Mutating a minibinder against glyoxalase

The target is glyoxalase, represented by this sequence: MTPSISGVEVLFVAGFGPIVSSLSASRACYLELLNLPLKPMPGNESYLNAEGLAGVKHFALWPLEQASQSCFGSDSWPADYPVPQGWLELEVVDLDAATQTLKQRGYPLLVDNRLEPWGQTVTRFLSPEGLLLGVTHTPWLRA

The starting design is a minibinder of 75 residues: SNEEGLKRAEAKIQPIADVMIRYFRNQVEKNGMAKEDAYKMLRKITRGHVREDLKKYGLKGDVDAIADRLIAAFN

The predicted pose of the binder on its target:
Amino acid sequence: MTPSISGVEVLFVAGFGPIVSSLSASRACYLELLNLPLKPMPGNESYLNAEGLAGVKHFALWPLEQASQSCFGSDSWPADYPVPQGWLELEVVDLDAATQTLKQRGYPLLVDNRLEPWGQTVTRFLSPEGLLLGVTHTPWLRA
Amino acid sequence: SNEEGLKRAEAKIQPIADVMIRYFRNQVEKNGMAKEDAYKMLRKITRGHVREDLKKYGLKGDVDAIADRLIAAFN
């Protein structure tokens, strides 16, 4: 029996986008200049997403205060962590295993295998570049 | 049996559906989300959970019917 090499197996990019601090500046860039088909998410007007944009299953401008609320339960991103400029979610085969592998490899987790109220489970950490990475289990994105 | 498997899958998903129902009700009541949009999202998400569990356990069933039962309390 061949031993397992890794508990992390990425299926696809579940989502990607900038983390934004000035919604007006970001609208000018992404909506007005680049013509991306971004719409406010119902129930969360500050979160602008584009369903159906080719090359990614979910693309969105994520306000920093909401990312901070997700990771730390506070609207303010803590000063002792680099401020992320973008977010990236990678859907994995087995989120429990991927989360355990990250812990075993010493990655500090900002979110630890948490089922969000909207039915997605996430584990989040910062990449070496300061990108807000997530490994995810998102059943409605799986075929 | 397949019927027993479907009942177990539905029972497993119901607590997740219940959490989501509370979340989307709150979005409607406090955050300006239209009830129709909340229902549409809730149904889409719940169907995903059902489909994945049926596939994982080799079960055959009506994904729509199961999802609709799971979220019936939302209305």

All structures and binding outcomes here are computed predictions, and none has been measured.

The first trial concerns Ala9Met/Lys44Glu, and predicted binding worsens greatly. In the starting design, binder Lys44 on helix 2 lies against target Trp140, while Ala9 on helix 1 has no steady contact. The variant cannot be placed on the target with confidence, so its contacts are unknown. Lysine's long, positively charged side chain suits a tryptophan ring better than glutamate does, which makes Lys44Glu the likelier cause, although the mutations are not separated here. The starting design remains the parent sequence, the best so far and the one on which the next mutations are made.

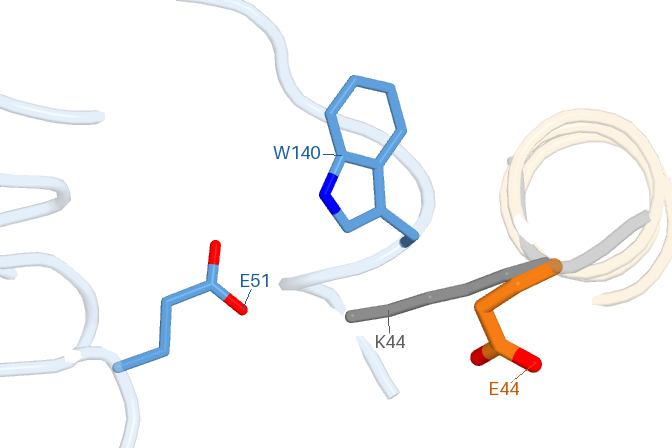
Lys44Glu is shown near target Glu51 and Trp140, with the old side chain gray, the new one orange and the target's residues blue. These views use one predicted model apiece and draw its polar contacts as dashes; only those that persist from model to model count as bonds in the text.

The model says His49Tyr/Glu52Trp weakens the interface. Both positions are on helix 2, where binder His49 forms a hydrogen bond to the backbone of target Gly119, binder Glu52 forms a salt bridge with target Arg142, and both touch target Pro139. No reliable binding arrangement emerges for the variant. Enlarging both neighbors at once may crowd this patch, but the loss cannot be assigned to either alone. The pair is dropped.

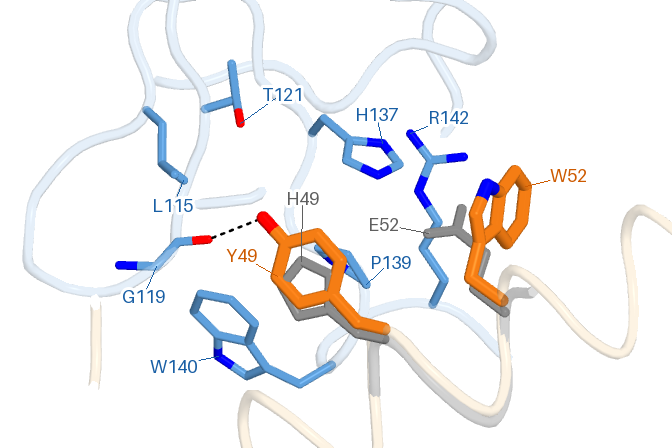
His49Tyr/Glu52Trp is shown among target residues including Gly119, His137, Pro139 and Arg142.

With Tyr23Ile, predicted binding suffers badly. Binder Tyr23 extends from helix 1 to rest against target Pro117 and Trp118, and after the mutation the binder's position becomes uncertain. Aromatic rings pack well against both proline and tryptophan, and the shorter, branched isoleucine probably cannot cover the same surface. Tyr23 stays.

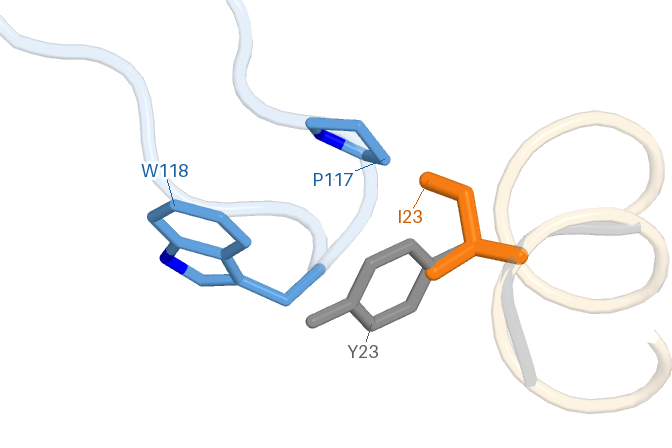
Tyr23Ile is shown beside target Pro117 and Trp118, with the variant laid onto the earlier design's pose.

Next comes His49Leu, and modelled binding worsens sharply. Leucine is hydrophobic enough to sit against target Pro139, as binder His49 does, but its side chain cannot make the hydrogen bond to target Gly119. The prediction no longer settles on a trustworthy complex. A reasonable inference is that this stretch of target backbone needs a polar partner, since covering it without one costs its bonds to water and gives nothing back. The parent sequence keeps His49.

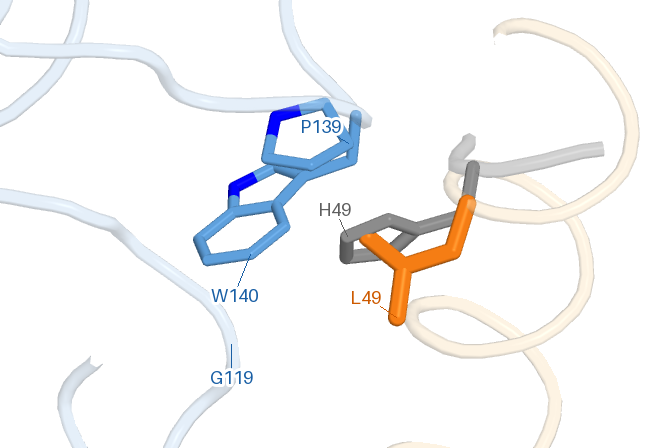
His49Leu is shown with target Gly119, Pro139 and Trp140.

According to the model, Met20Tyr/His49Val greatly weakens the interface. In the parent sequence, Met20 on helix 1 fits against target Trp118 and Gly119, close to the hydrogen bond made by binder His49. The variant's placement is too uncertain to read contacts from. Valine lacks a polar group, just as leucine does, and that could be enough to explain the loss. Whether a rigid tyrosine can replace the flexible methionine therefore stays unresolved, and neither mutation is kept.

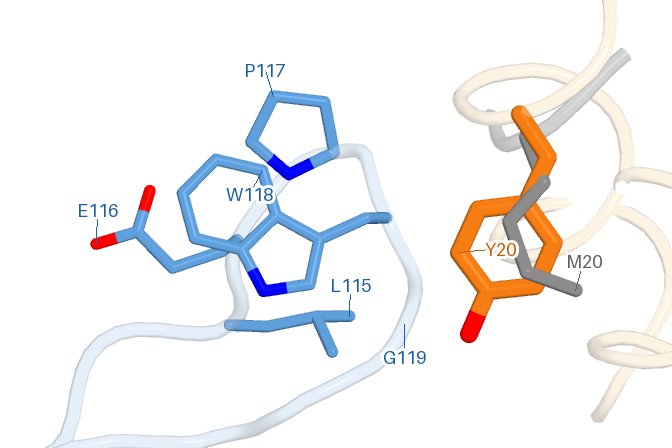
Met20Tyr is shown against the target stretch from Leu115 to Gly119.

As for Tyr23Thr, binding is predicted to suffer. The binder loses the ring that lies on target Pro117 and Trp118, and no dependable complex is found. Threonine has a hydroxyl group, as tyrosine does, but little of its reach or flat surface. Read together with the isoleucine result, this suggests that neither a hydroxyl nor hydrophobicity alone can stand in for the ring. The mutation is discarded.

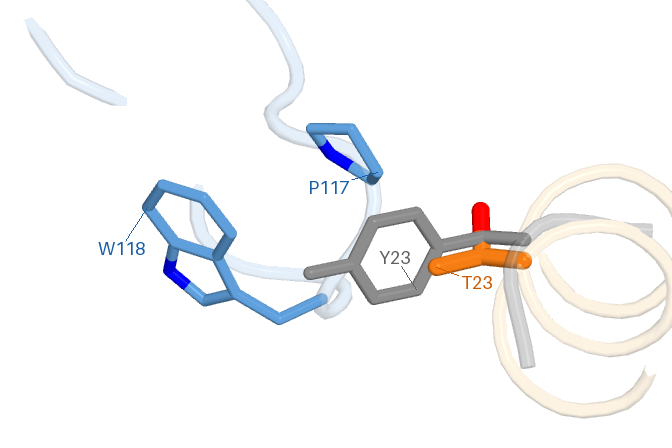
Tyr23Thr is shown next to target Pro117 and Trp118.

The next mutation is Glu52Met, and computed binding worsens. Binder Glu52 touches target Pro139 and pairs with the positive charge of target Arg142, whereas the methionine variant has no well-defined position on the target. Methionine could in principle pack against proline, but it probably offers the arginine too little to make up for the lost salt bridge. The parent sequence is unchanged.

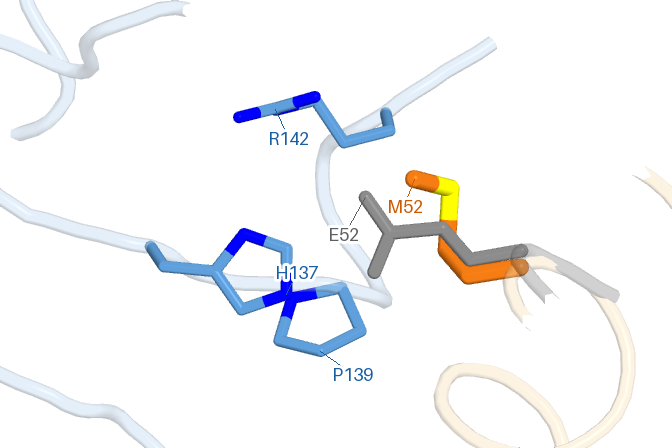
Glu52Met is shown with target His137, Pro139 and Arg142.

The model says Ala72Lys leaves the interface about as it was. This binder position is on helix 3, and neither alanine nor lysine makes a lasting contact with the target from there. The added charge presumably has nothing on the target to act on. With no clear gain, the mutation is not carried forward.

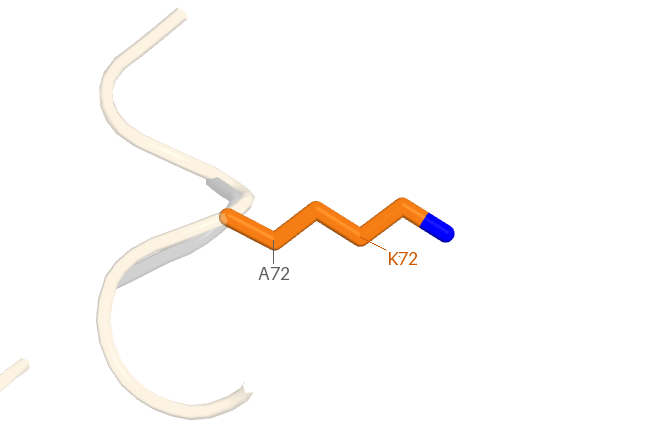
Ala72Lys is shown with no target residue close enough to be drawn.

In the case of Asn31Ser/Ile45Trp, predicted binding falls steeply. Binder Asn31, in the loop after helix 1, touches target Gly43, and binder Ile45 on helix 2 leans on target Trp140. The variant gives no credible arrangement to compare with these. Serine may be too short to reach the target loop, tryptophan may be too bulky beside Trp140, or both may apply. Both mutations are set aside.

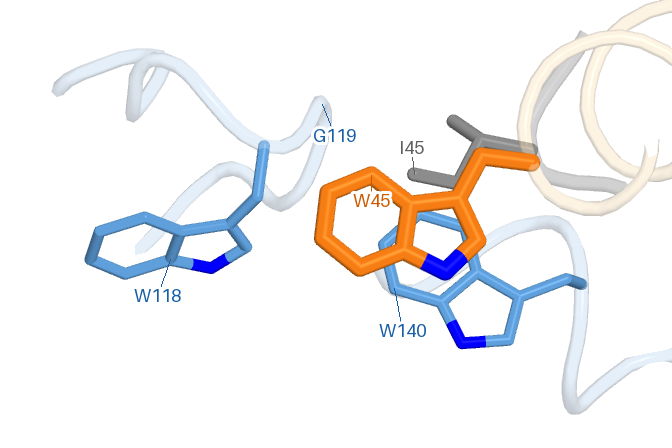
Ile45Trp is shown near target Trp118, Gly119 and Trp140.

The next pair is Gln27Met/Ile45Lys, and predicted binding improves greatly. On helix 1, binder Gln27 only grazes target Gly43, whereas Met27 settles against both Pro42 and Gly43 of that target loop. A flexible, nonpolar side chain plausibly suits the proline ring and the open surface of glycine better than an amide does.

On helix 2, binder Lys45 keeps the contact that Ile45 makes with target Trp140. Lysine can lay its carbon chain along a tryptophan while bringing a positive charge near the electron-rich ring, so a charged residue need not mean lost packing. Either mutation could account for the gain, and neither is tested alone. Both enter the new parent sequence.

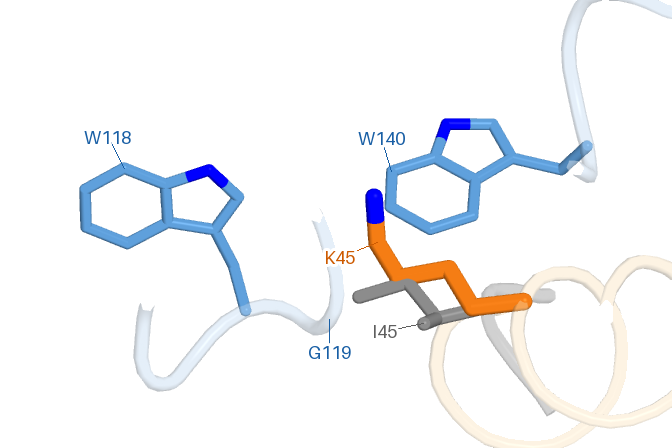
Ile45Lys is shown near target Trp118, Gly119 and Trp140.

In the model, Glu52Tyr strengthens the interface. In the current parent sequence, Glu52 engages the target only through its salt bridge with Arg142. Tyr52 gives up that charge pairing and packs against target His137 and Arg142. Histidine and arginine both end in flat groups that can pair favorably with an aromatic ring, which may explain why tyrosine helps where methionine, in the starting design, does not. A salt bridge is thus only one way to engage an arginine. Glu52Tyr joins Gln27Met/Ile45Lys in the parent sequence.

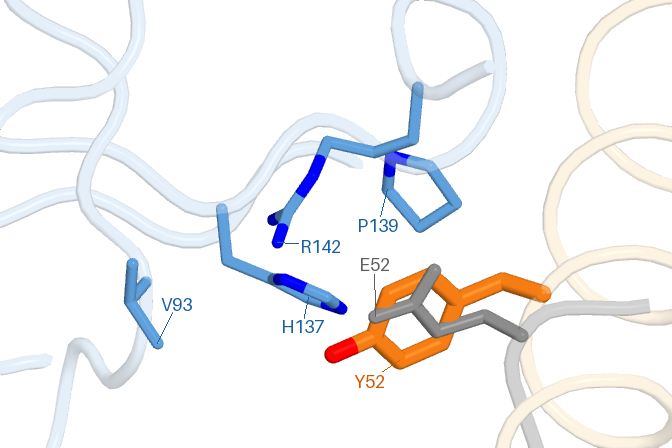
Glu52Tyr is shown with target Val93, His137, Pro139 and Arg142.

With Arg51Lys, predicted binding is essentially unaffected. Binder Arg51 on helix 2 forms a hydrogen bond to the backbone of target Arg142, and the shorter Lys51 has no persistent contact. That bond apparently adds little, perhaps because it lies near the end of the target chain, where water can compete for it. A contact can be visible in a structure without being important. Arg51 is retained.

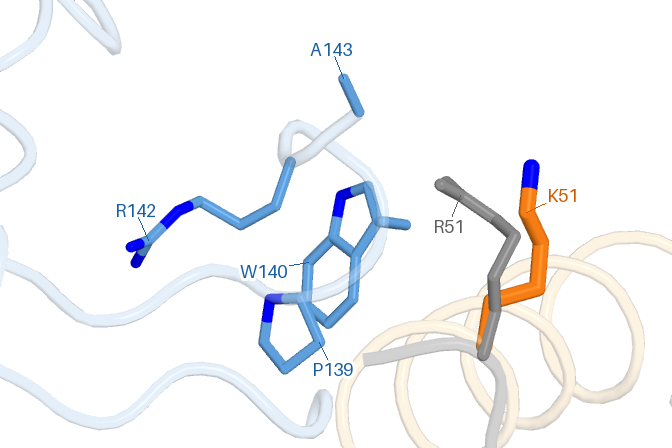
Arg51Lys is shown with target Pro139, Trp140, Arg142 and Ala143.

Now it is the turn of His49Tyr alone, and modelled binding holds about level. Like histidine, binder Tyr49 forms a hydrogen bond to the backbone of target Gly119 and lies against target Pro139 and Trp140. Binder Lys45 also gains a hydrogen bond to the backbone of target Trp118, with no clear net benefit. Position 49 seems to accept either ring so long as it carries a hydrogen-bonding group. This casts suspicion on the tryptophan in His49Tyr/Glu52Trp, although that pair is built on a different parent sequence. His49 stays.

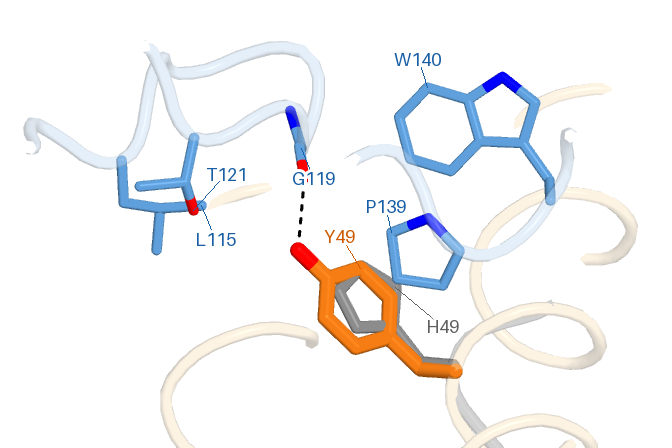
His49Tyr is shown among target residues including Gly119, Pro139 and Trp140.

The model says His49Ile severely weakens the interface. Binder Ile49 still touches target Pro139, but the hydrogen bond to target Gly119 and the packing against target Trp140 both disappear. Leucine, valine and isoleucine all appear here in variants with large predicted losses, valine alongside another mutation, while tyrosine alone is tolerated. The simplest reading is that the site needs a flat ring with a polar group. The mutation is rejected.

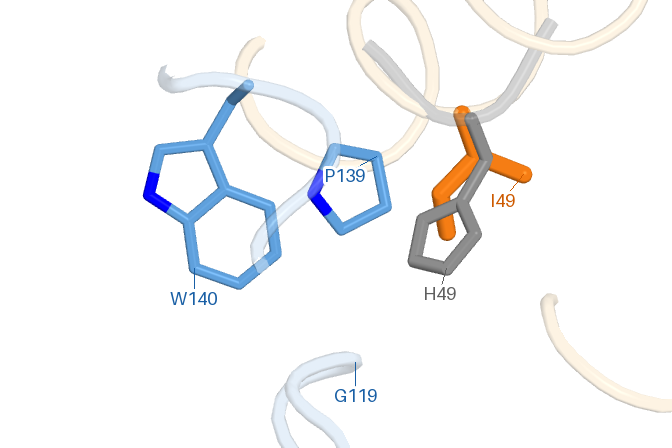
His49Ile is shown with target Gly119, Pro139 and Trp140.

As for Asn31Gly/Tyr39Arg, computed binding suffers heavily. In the parent sequence, Asn31 now both rests on target Gly43 and forms a hydrogen bond to its backbone. Gly31, with no side chain, merely brushes target Pro42 and Gly43, and it may also loosen the binder's loop. Binder position 39 on helix 2 has no regular target contact as either tyrosine or arginine. The contacts point toward Asn31Gly, but an effect of Tyr39Arg on the binder's own fold cannot be excluded. Neither is adopted.

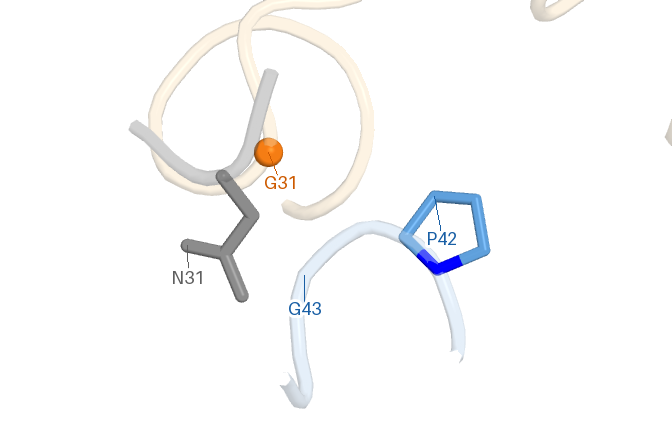
Asn31Gly is shown beside target Pro42 and Gly43, with the old binder laid onto the new pose.

The trial of Asn31Gln/Lys45Leu gives much worse predicted binding. Binder Gln31 still touches target Gly43 but lacks the backbone hydrogen bond of Asn31, perhaps because the extra carbon carries its amide out of position. Binder Leu45 still lies against target Trp140 but lacks lysine's charge. Binder Tyr52 picks up a contact with target Pro139, which does not offset the loss. Packing survives at both mutated positions, so the polar features probably matter, though their shares cannot be separated. The parent sequence keeps Asn31 and Lys45.

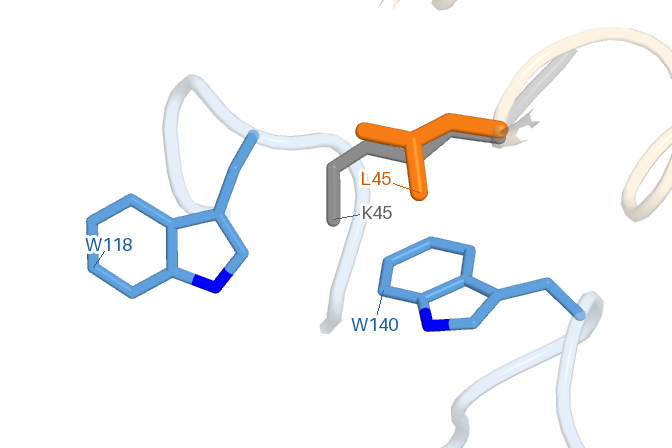
Lys45Leu is shown with target Trp118 and Trp140.

According to the model, Gly48Trp/Tyr52Trp weakens the interface by a wide margin. Binder Gly48 on helix 2 makes only glancing contact with target Pro139 and Trp140, and one turn along, Tyr52 rests against target His137 and Arg142. The variant cannot be positioned reliably. Glycine's small size may be what lets the helix approach closely, in which case tryptophan would push it away. The larger ring at position 52 may also fit poorly, but it is never tested alone. Both mutations are dropped.

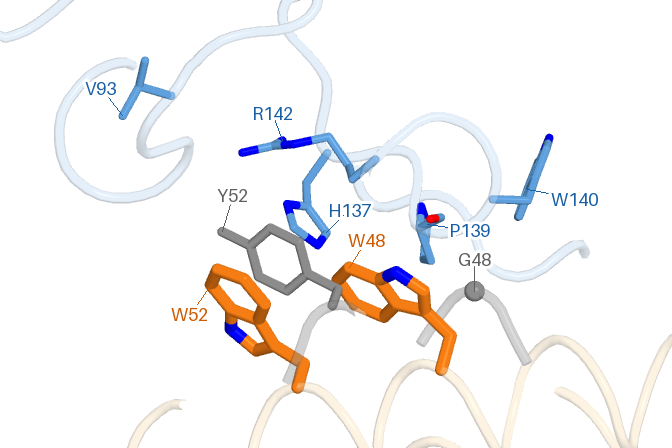
Gly48Trp/Tyr52Trp is shown among target residues including His137, Pro139, Trp140 and Arg142.

With Ala9Met/Glu36Lys, binding is expected to stay about the same. Binder position 9 on helix 1 and position 36 on helix 2 make no steady contact with the target before or after mutation. The tolerance of Ala9Met here supports, without proving, the inference that Lys44Glu causes the loss in the first trial. The parent sequence stays as it is.

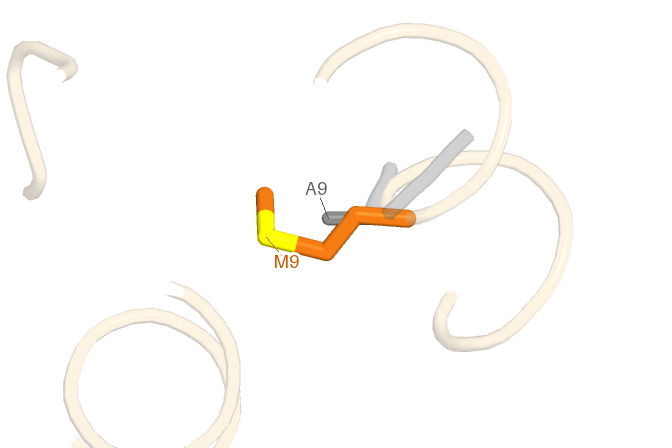
Ala9Met is shown with no target residue near enough to be drawn.

The best design overall carries Gln27Met/Ile45Lys/Glu52Tyr. Its interface is modelled with confidence, and it is predicted to bind far better than the starting design.

Its sequence is: SNEEGLKRAEAKIQPIADVMIRYFRNMVEKNGMAKEDAYKMLRKKTRGHVRYDLKKYGLKGDVDAIADRLIAAFN

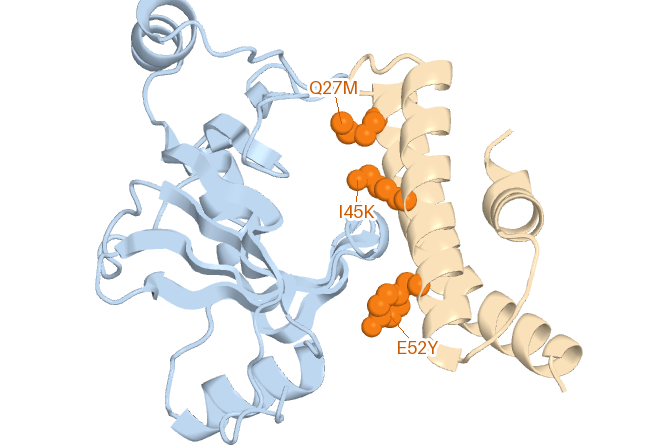
The whole final complex is shown with the target pale blue, the binder pale orange and the side chains that differ from the start as orange spheres.

Against this target, the predictions favor a binder that covers the stretch from Leu115 to Gly119 with nonpolar and aromatic side chains. Binder Ile16 meets target Leu115, Val19 meets target Pro117, and Met20 meets target Trp118 and Gly119, although none of these is mutated alone. The firmest evidence here is for an aromatic ring at binder position 23, against target Pro117 and Trp118.

At the target loop containing Pro42 and Gly43, the predictions favor flexible nonpolar packing, supplied by binder Met27, Met33 and Met41, together with an asparagine at position 31 that bonds to the target backbone. Along helix 2, they favor a hydrogen-bonding ring, histidine or tyrosine, at position 49 for target Gly119, and tyrosine at position 52 for target His137 and Arg142. Lysines at binder positions 44 and 45 also appear favorable near target Trp140, although that evidence comes from paired mutations and only Lys45 keeps a steady contact in the final complex. Binder Arg51 and Lys55 reach the backbone of target Arg142 and Ala143 respectively, but the first bond appears dispensable and the second is untested.

The predictions argue against short side chains at binder position 23, aliphatic ones at 49 and methionine at 52. Less certainly, they argue against replacing Asn31, placing a negative charge at 44 or leucine at 45, and crowding positions 45, 48 or 52 with tryptophan. Mutations away from the interface, at positions 9, 36 and 72, bring no clear predicted gain.